Researcher: The target is a putative pre-16S rRNA nuclease from Mollicutes: MIYLGLDLGEVTLGMAKSDSGIVAEALKTFRFPRNHYIKALDYLEIYLQEHKIDVVVLGLPKHMHDEIGEKAKTVMRFKSRLEKRTSAKIVLWDERLTTIQATKTLKAANLSSQKIKTSKDSLAAVLILQNYLDYKGESND

The starting nanobody is: QLQLVESGGGLVQAGGSMRLSCAASRNIVHHIMGWHRQAPGKQRELVAWILLGGTDYADSVKGRFTISRDNTKNTVYLQMNSLKVEDTAVYYCAARRLLNGEHYWGQGTQVTVSS

Predicted starting complex, target first:
């Protein structure tokens, strides 16, 4: 099965892919005009078909103060719209724990998270997808 | 466990060049990969790191050393140019897994720069 990880922002779509279902690899970030999510949906519709993506793992930014914020609502609407354009399974995945652990790891390594800023969107998508794949592998094993 | 094996060290004259390799037993895409060094009587210090497309260097080696990686070979490189006697040290490859913070070290490789 082929997996795609997504980190949806207001102007960027962070992307990662796994052909193996074991290791996530970064893809080039897709950029779009602020809040023009239709352009990201149009791009993904083509991408999912051309690359035969079976599963989309879409990061969900919930548990910020135990409320569903506007960003989470935007992501849920995006999922609903994308589902109408593809046969791929779309999974929402909590990105909070991934970010916390990666931040702890970077700090413990004495590396500033600011120094990786040029790959921030790609890193987020990779971590979302990799966290999902690791969880799935643990559940099957 | 992730195993790391350094190679490429040895003796080189000042002003010369050397390339170190670190072969990993597993995929390293999601690891902070780094080179550290420890000179006699000194503490181990970070030389360079690479994570995805990001890199950085210690001030003492900036402009002379280049870290790179080849994920298809699970290998990290340190290209060392314009070597100085002060670069003499045991060089260690290190990896730290982003998602769980686990840390892995190689056994080290000696680099000796003679004047």
């Amino acid at each position: 099965m082929i997996y795609l990880g997504l980190d949806l922002g207001e102007v960027t779509l962070g992307m990662a892919k796994s052909d193996s279902g074991i290791v996530a690899e970064a893809l080039k970030t897709f950029r779009f005009p602020r809040n023009h999510y239709i352009k990201a949906l149009d791009y993904l519709e083509i991408y999912l078909q051309e690359h035969k993506i079976d599963v989309v793992v879409l990061g969900l930014p919930k548990h910020m103060h135990d409320e569903i914020g506007e960003k989470a609502k935007t992501v849920m609407r995006f999922k609903s719209r994308l589902e109408k354009r593809t046969s791929a399974k779309i999974v929402l995945w909590d990105e909070r724990l991934t970010t916390i652990q990666a931040t702890k790891t970077l700090k413990a390594a004495n590396l500033s998270s600011q120094k990786i800023k040029t790959s921030k969107d790609s890193l987020a998508a990779v971590l979302i997808l990799q966290n999902y794949l690791d969880y799935k592998g643990e559940s099957n094993d | 466990q992730l195993q790391l094996v350094e190679s490429g060290g040895g003796l080189v004259q000042a002003g010369g060049s050397m390339r170190l390799s670190c072969a990993a037993s597993r995929n390293i895409v999601h690891h902070i990969m780094g080179w550290h060094r420890q000179a006699p009587g000194k503490q181990r210090e970070l030389v360079a790191w690479i994570l995805l497309g990001g890199t950085d260097y210690a001030d003492s080696v900036k402009g002379r050393f280049t870290i790179s990686r080849d994920n298809t070979k699970n290998t990290v490189y340190l290209q060392m140019n314009s070597l100085k006697v002060e670069d003499t040290a045991v060089y260690y490859c290190a990896a730290r897994r982003l998602l769980n913070g686990e840390h892995y070290w190689g056994q080290g490789t000696q680099v000796t720069v003679s004047s």

Where is the site?

Modeller: It spans helical target residues, including A102, T105, L106, I116, L127 and Q130, and loop residues such as V23 and L111. Numbering runs sequentially along each chain, without an antibody scheme. The structures are computed, and every verdict on binding is a prediction drawn from the modelled interface.

Researcher: The first trial is L99->T in CDR3. Might it bind more poorly?

Modeller: The start has no reliable pose, so L99's contacts are unknown. But no, the variant should bind far better, and it becomes the working design. T99 rests against target T98, where a smaller, more polar side chain may fit more easily.

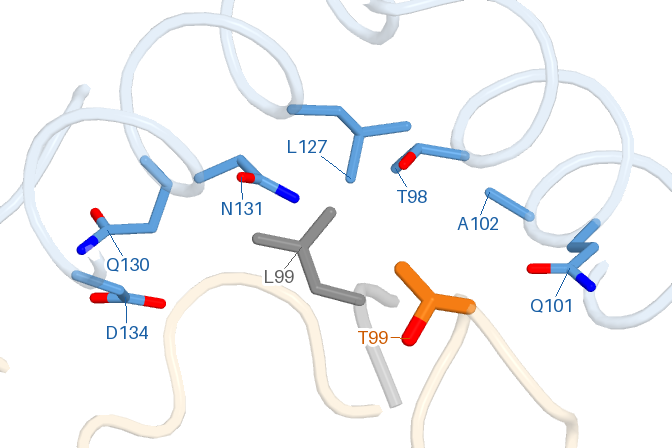
L99->T is shown with the old side chain gray, the new one orange, and target residues including T98, Q101 and A102 blue. Here and below, any dashes link polar atoms that lie close in one sampled model; the text goes by what most predictions agree on, which may be fewer bonds.

Researcher: R97 in CDR3 only grazes target T105. Relative to the working design, is R97->G tighter or looser?

Modeller: Looser, by prediction. Glycine still grazes T105, but binder G101 loses its backbone hydrogen bond to that residue, perhaps because the loop becomes too flexible.

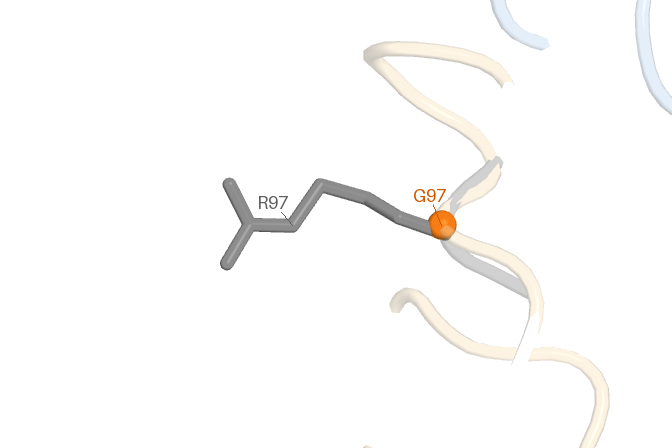
R97->G is shown with no target residue near enough to draw.

Researcher: Its neighbour R96 packs against target T105. Is R96->N an upgrade?

Modeller: No, it's a large predicted downgrade, with no dependable pose. Asparagine may be too short to replace arginine there.

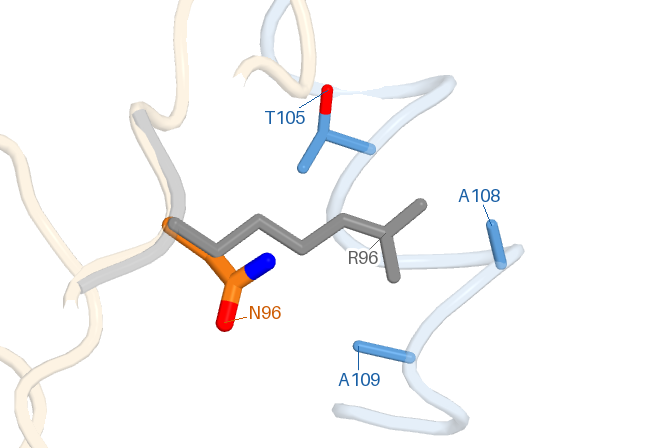
R96->N is overlaid on the earlier design's pose, beside target T105, A108 and A109.

Researcher: In CDR2, W49 lies against target L111, K115 and I116, and L52 against T118. Might W49->K with L52->V bind more poorly?

Modeller: Yes, far poorer binding is expected, and the complex cannot be placed reliably. Putting a charge on a largely hydrophobic patch is a plausible cause, though this trial cannot separate the mutations.

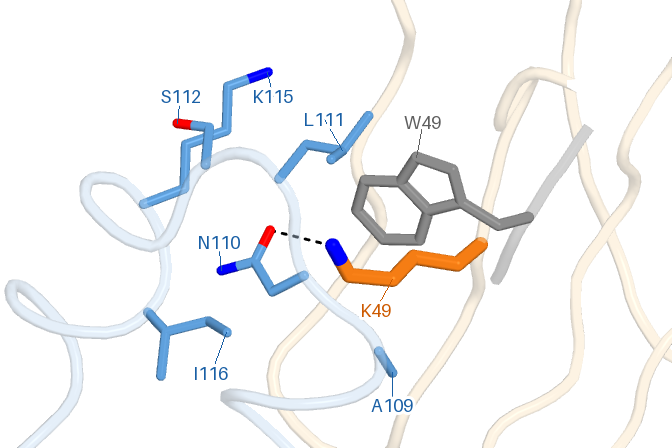
W49->K is shown with target residues including L111, K115 and I116.

Researcher: L98 in CDR3 contacts target A102, T105 and L106, and its backbone hydrogen-bonds to the first two. Is L98->V tighter or looser?

Modeller: Much looser in the prediction, with no trustworthy pose. Valine is shorter and branches nearer the backbone, so it probably fits this helix surface badly.

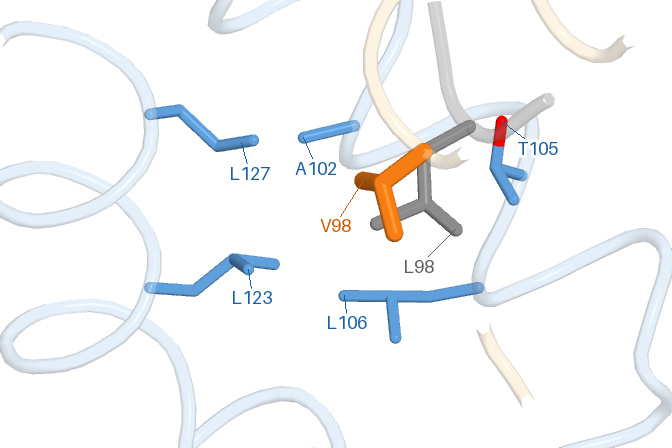
L98->V is shown with target A102, T105, L106, L123 and L127.

Researcher: Is G101->H an upgrade, at the CDR3 glycine whose backbone bonds to target T105?

Modeller: No, it's a steep computed downgrade, leaving the pose uncertain. The loop may need a backbone shape that glycine adopts most easily.

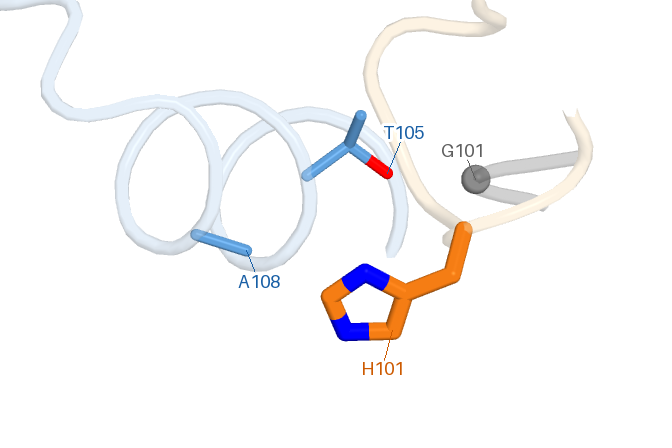
G101->H is overlaid on the earlier design's pose, near target T105 and A108.

Researcher: W49->K now comes with G54->N. W49 covers the target patch around L111, while G54, also in CDR2, hydrogen-bonds backbone to backbone with target I116. Might this pair bind more poorly?

Modeller: Yes, it should bind far more poorly. No convincing pose emerges, and either lost aromatic packing or disturbed backbone pairing could be responsible.

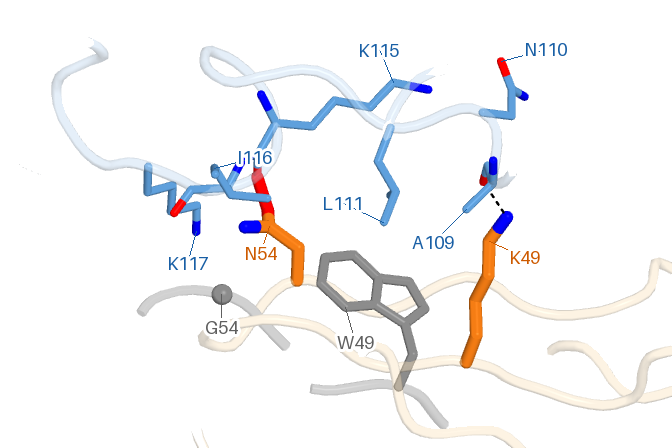
W49->K and G54->N are shown with target residues including L111, K115, I116 and K117.

Researcher: G53 in CDR2 also pairs with the backbone of target I116, and N100 in CDR3 brushes target T105. Is G53->D with N100->H tighter or looser?

Modeller: Far looser, as modelled, and without a settled pose. Replacing a glycine so close to the target's backbone looks the likelier problem, but neither mutation is tested alone.

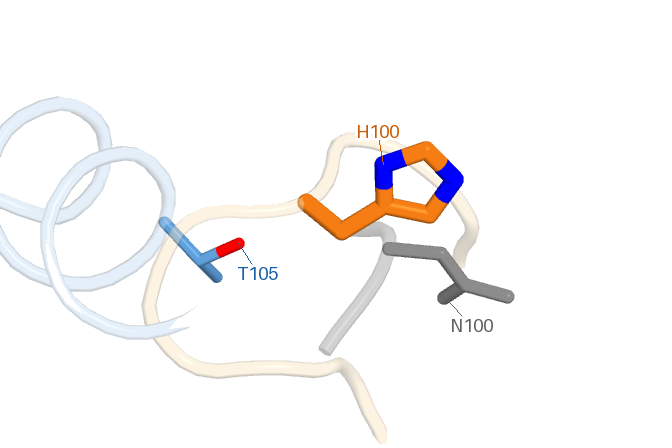
N100->H is overlaid on the earlier design's pose, next to target T105.

Researcher: H30 in CDR1 sits against target L127 and Q130, and L51 in CDR2 against target I116. Is H30->L with L51->F an upgrade?

Modeller: Yes, it's a predicted upgrade, and both join T99 in the working design. L30 keeps histidine's partners, while F51 reaches target L106 and L123 as well as I116. Binder L98 loses its backbone bond to target A102. Better hydrophobic packing may explain the gain, but this trial alone cannot say which mutation supplies it.

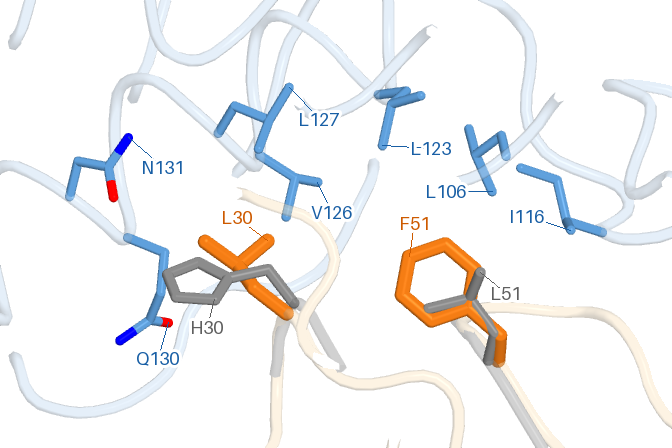
H30->L and L51->F are shown with target residues including L106, I116, L123, L127 and Q130.

Researcher: Binder G101 still bonds to target T105. Might G101->M be expected to bind more poorly?

Modeller: Yes, much poorer binding is expected. Methionine makes no lasting contact with the target. Since histidine also fares badly, the trouble is probably the loss of glycine's small size or backbone freedom.

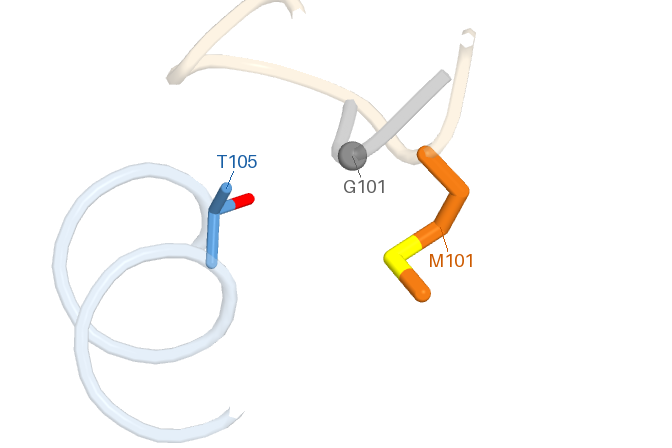
G101->M is shown beside target T105.

Researcher: F51->L restores leucine where phenylalanine touches target L106, I116 and L123. Is that tighter or looser?

Modeller: Tighter, by prediction, so the working design takes L51 and keeps L30. Leucine touches only target I116, but the backbone bond between binder L98 and target A102 is back. The bulky ring may have been nudging CDR3 out of place. This also points to H30->L as the source of the pair's gain, plausibly because leucine suits the target's nonpolar L127.

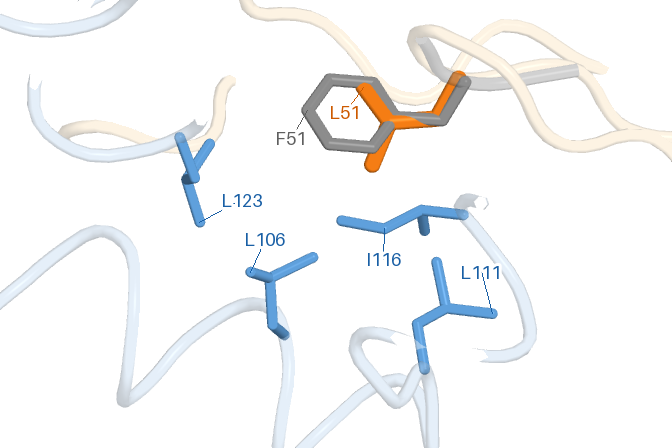
F51->L is shown with target L106, L111, I116 and L123.

Researcher: Is L98->V an upgrade in this background, where L98 has both backbone bonds and lies against target A102, T105 and L106?

Modeller: No, it's again a large predicted downgrade. Valine still touches A102 and L106 and bonds to T105, but loses the packing against T105 and the bond to A102. Leucine's shape seems to matter beyond its hydrophobicity.

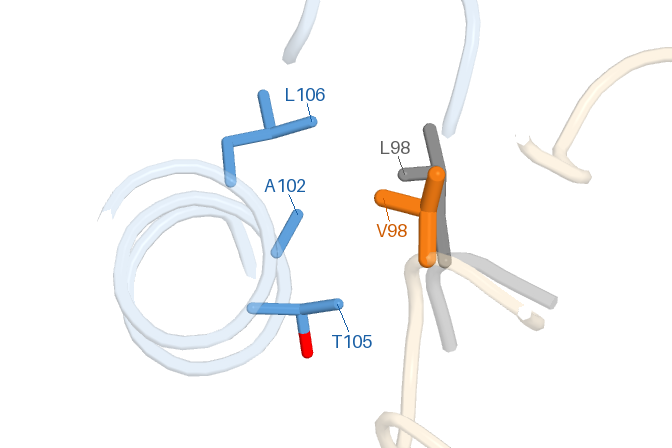
L98->V is shown with target A102, T105 and L106.

Researcher: R96->L replaces the arginine resting on target T105. Might it bind more poorly?

Modeller: Yes, poorer binding is expected. Leucine keeps that contact, but binder G101 loses its bond to T105. With asparagine also unfavourable, arginine's long side chain may help hold CDR3 in position.

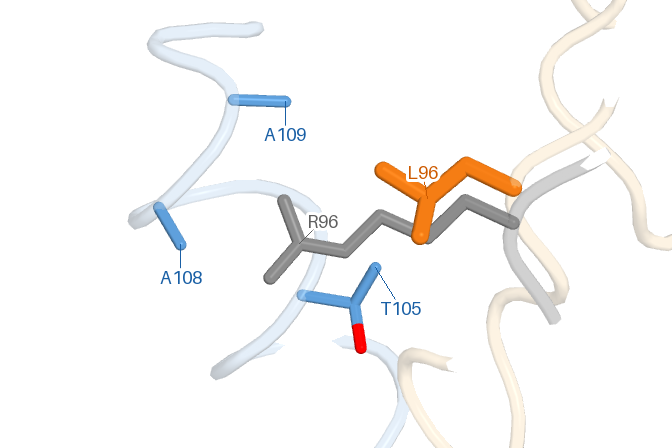
R96->L is shown with target T105, A108 and A109.

Researcher: In CDR1, N27 hydrogen-bonds to target D134, and V29 meets target V23 and Q130. Is N27->H with V29->D tighter or looser?

Modeller: Looser, as computed. H27 keeps the D134 bond and adds contact with Q130, while D29 retains only V23. Binder L30 gains target V126, and framework N71 loses target V23. A carboxylate beside that nonpolar valine could be the cost, although the two effects are not separated.

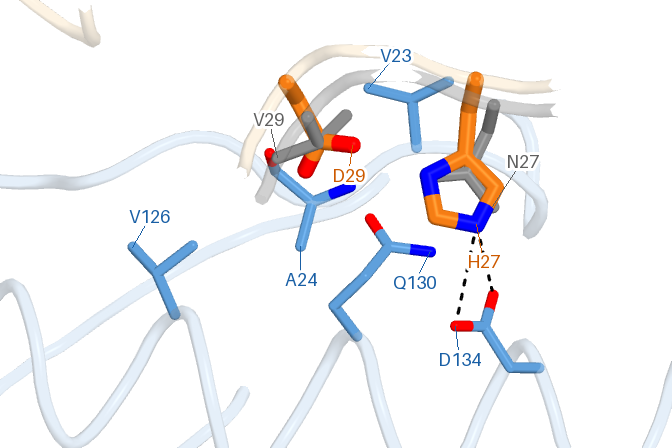
N27->H and V29->D are shown with target V23, A24, V126, Q130 and D134.

Researcher: Is W49->K alone an upgrade, removing the ring from target L111, K115 and I116?

Modeller: No, it's a severe predicted downgrade. Lysine hydrogen-bonds to the backbone of target A109 but keeps only L111 of the old partners. Binder L51 gains target L111, and binder D56 forms a salt bridge with target K115. These apparently cannot replace tryptophan's broad surface, which fits both paired trials containing this mutation.

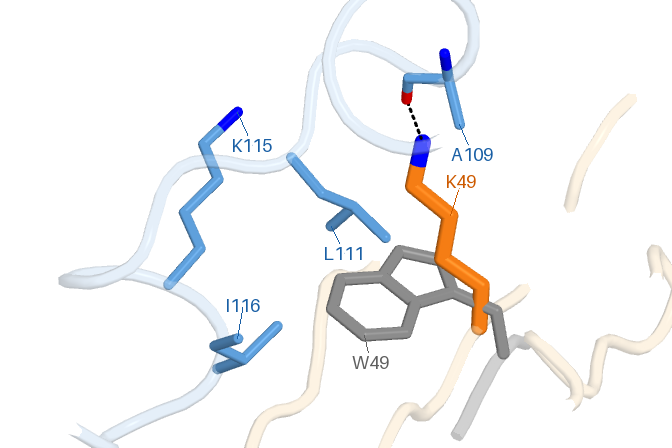
W49->K is shown with target A109, L111, K115 and I116.

Researcher: G54->V adds a side chain where the binder's backbone pairs with target I116. Might it bind more poorly?

Modeller: Yes, it should bind far worse. Valine touches target K115 and I116, but the backbone bonds from binder positions 53 and 54 both disappear. Binder L51 leaves I116, and L52 shifts from target T118 to L123. New contacts, binder L30 with target V126 and a salt bridge from binder D56 to K115, do not compensate. The branched side chain probably distorts the CDR2 turn.

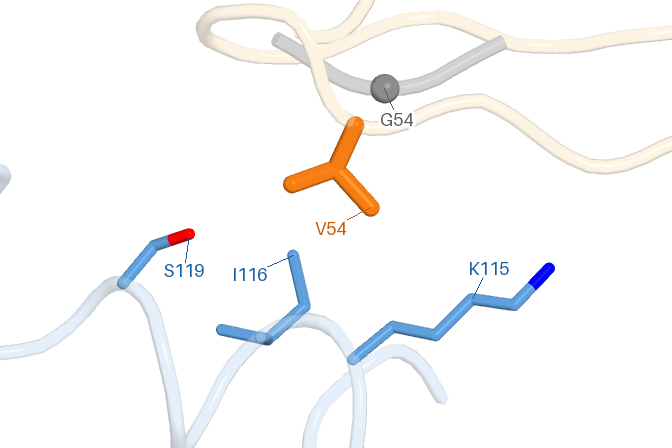
G54->V is shown with target K115, I116 and S119.

Researcher: Which design ranks best overall?

Modeller: The one carrying H30->L and L99->T, predicted to bind far better than the start: QLQLVESGGGLVQAGGSMRLSCAASRNIVLHIMGWHRQAPGKQRELVAWILLGGTDYADSVKGRFTISRDNTKNTVYLQMNSLKVEDTAVYYCAARRLTNGEHYWGQGTQVTVSS

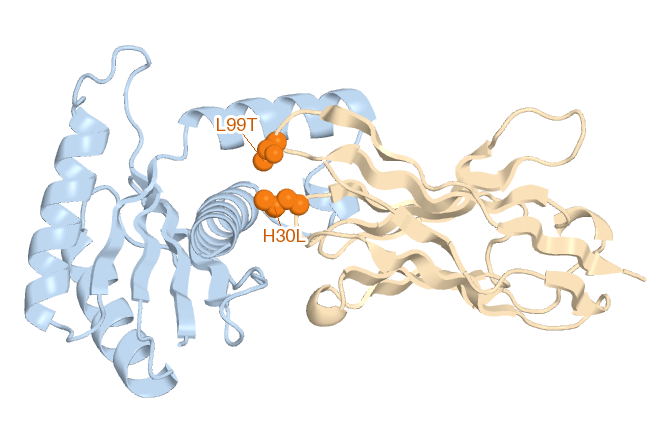
The whole final complex is shown with the target pale blue, the binder pale orange, and side chains that differ from the start as orange spheres.

Researcher: What does this target want from a binder?

Modeller: The predictions favour well-fitted hydrophobic side chains alongside intact backbone hydrogen bonds. In CDR3, that means leucine at 98 against target A102, T105 and L106, small polar threonine at 99, glycine at 101 and arginines at 96 and 97. In CDR2, they favour tryptophan at 49 over the target's L111 patch, leucine rather than phenylalanine at 51, and glycine at 54, and probably 53, for pairing with target I116. In CDR1, they favour leucine at 30 against target L127 and, less certainly, N27 and nonpolar V29.

They disfavour lysine at 49, shortening the side chain at 98, and adding bulk at the interface glycines. Extra contacts do not appear to repay the loss of a backbone bond.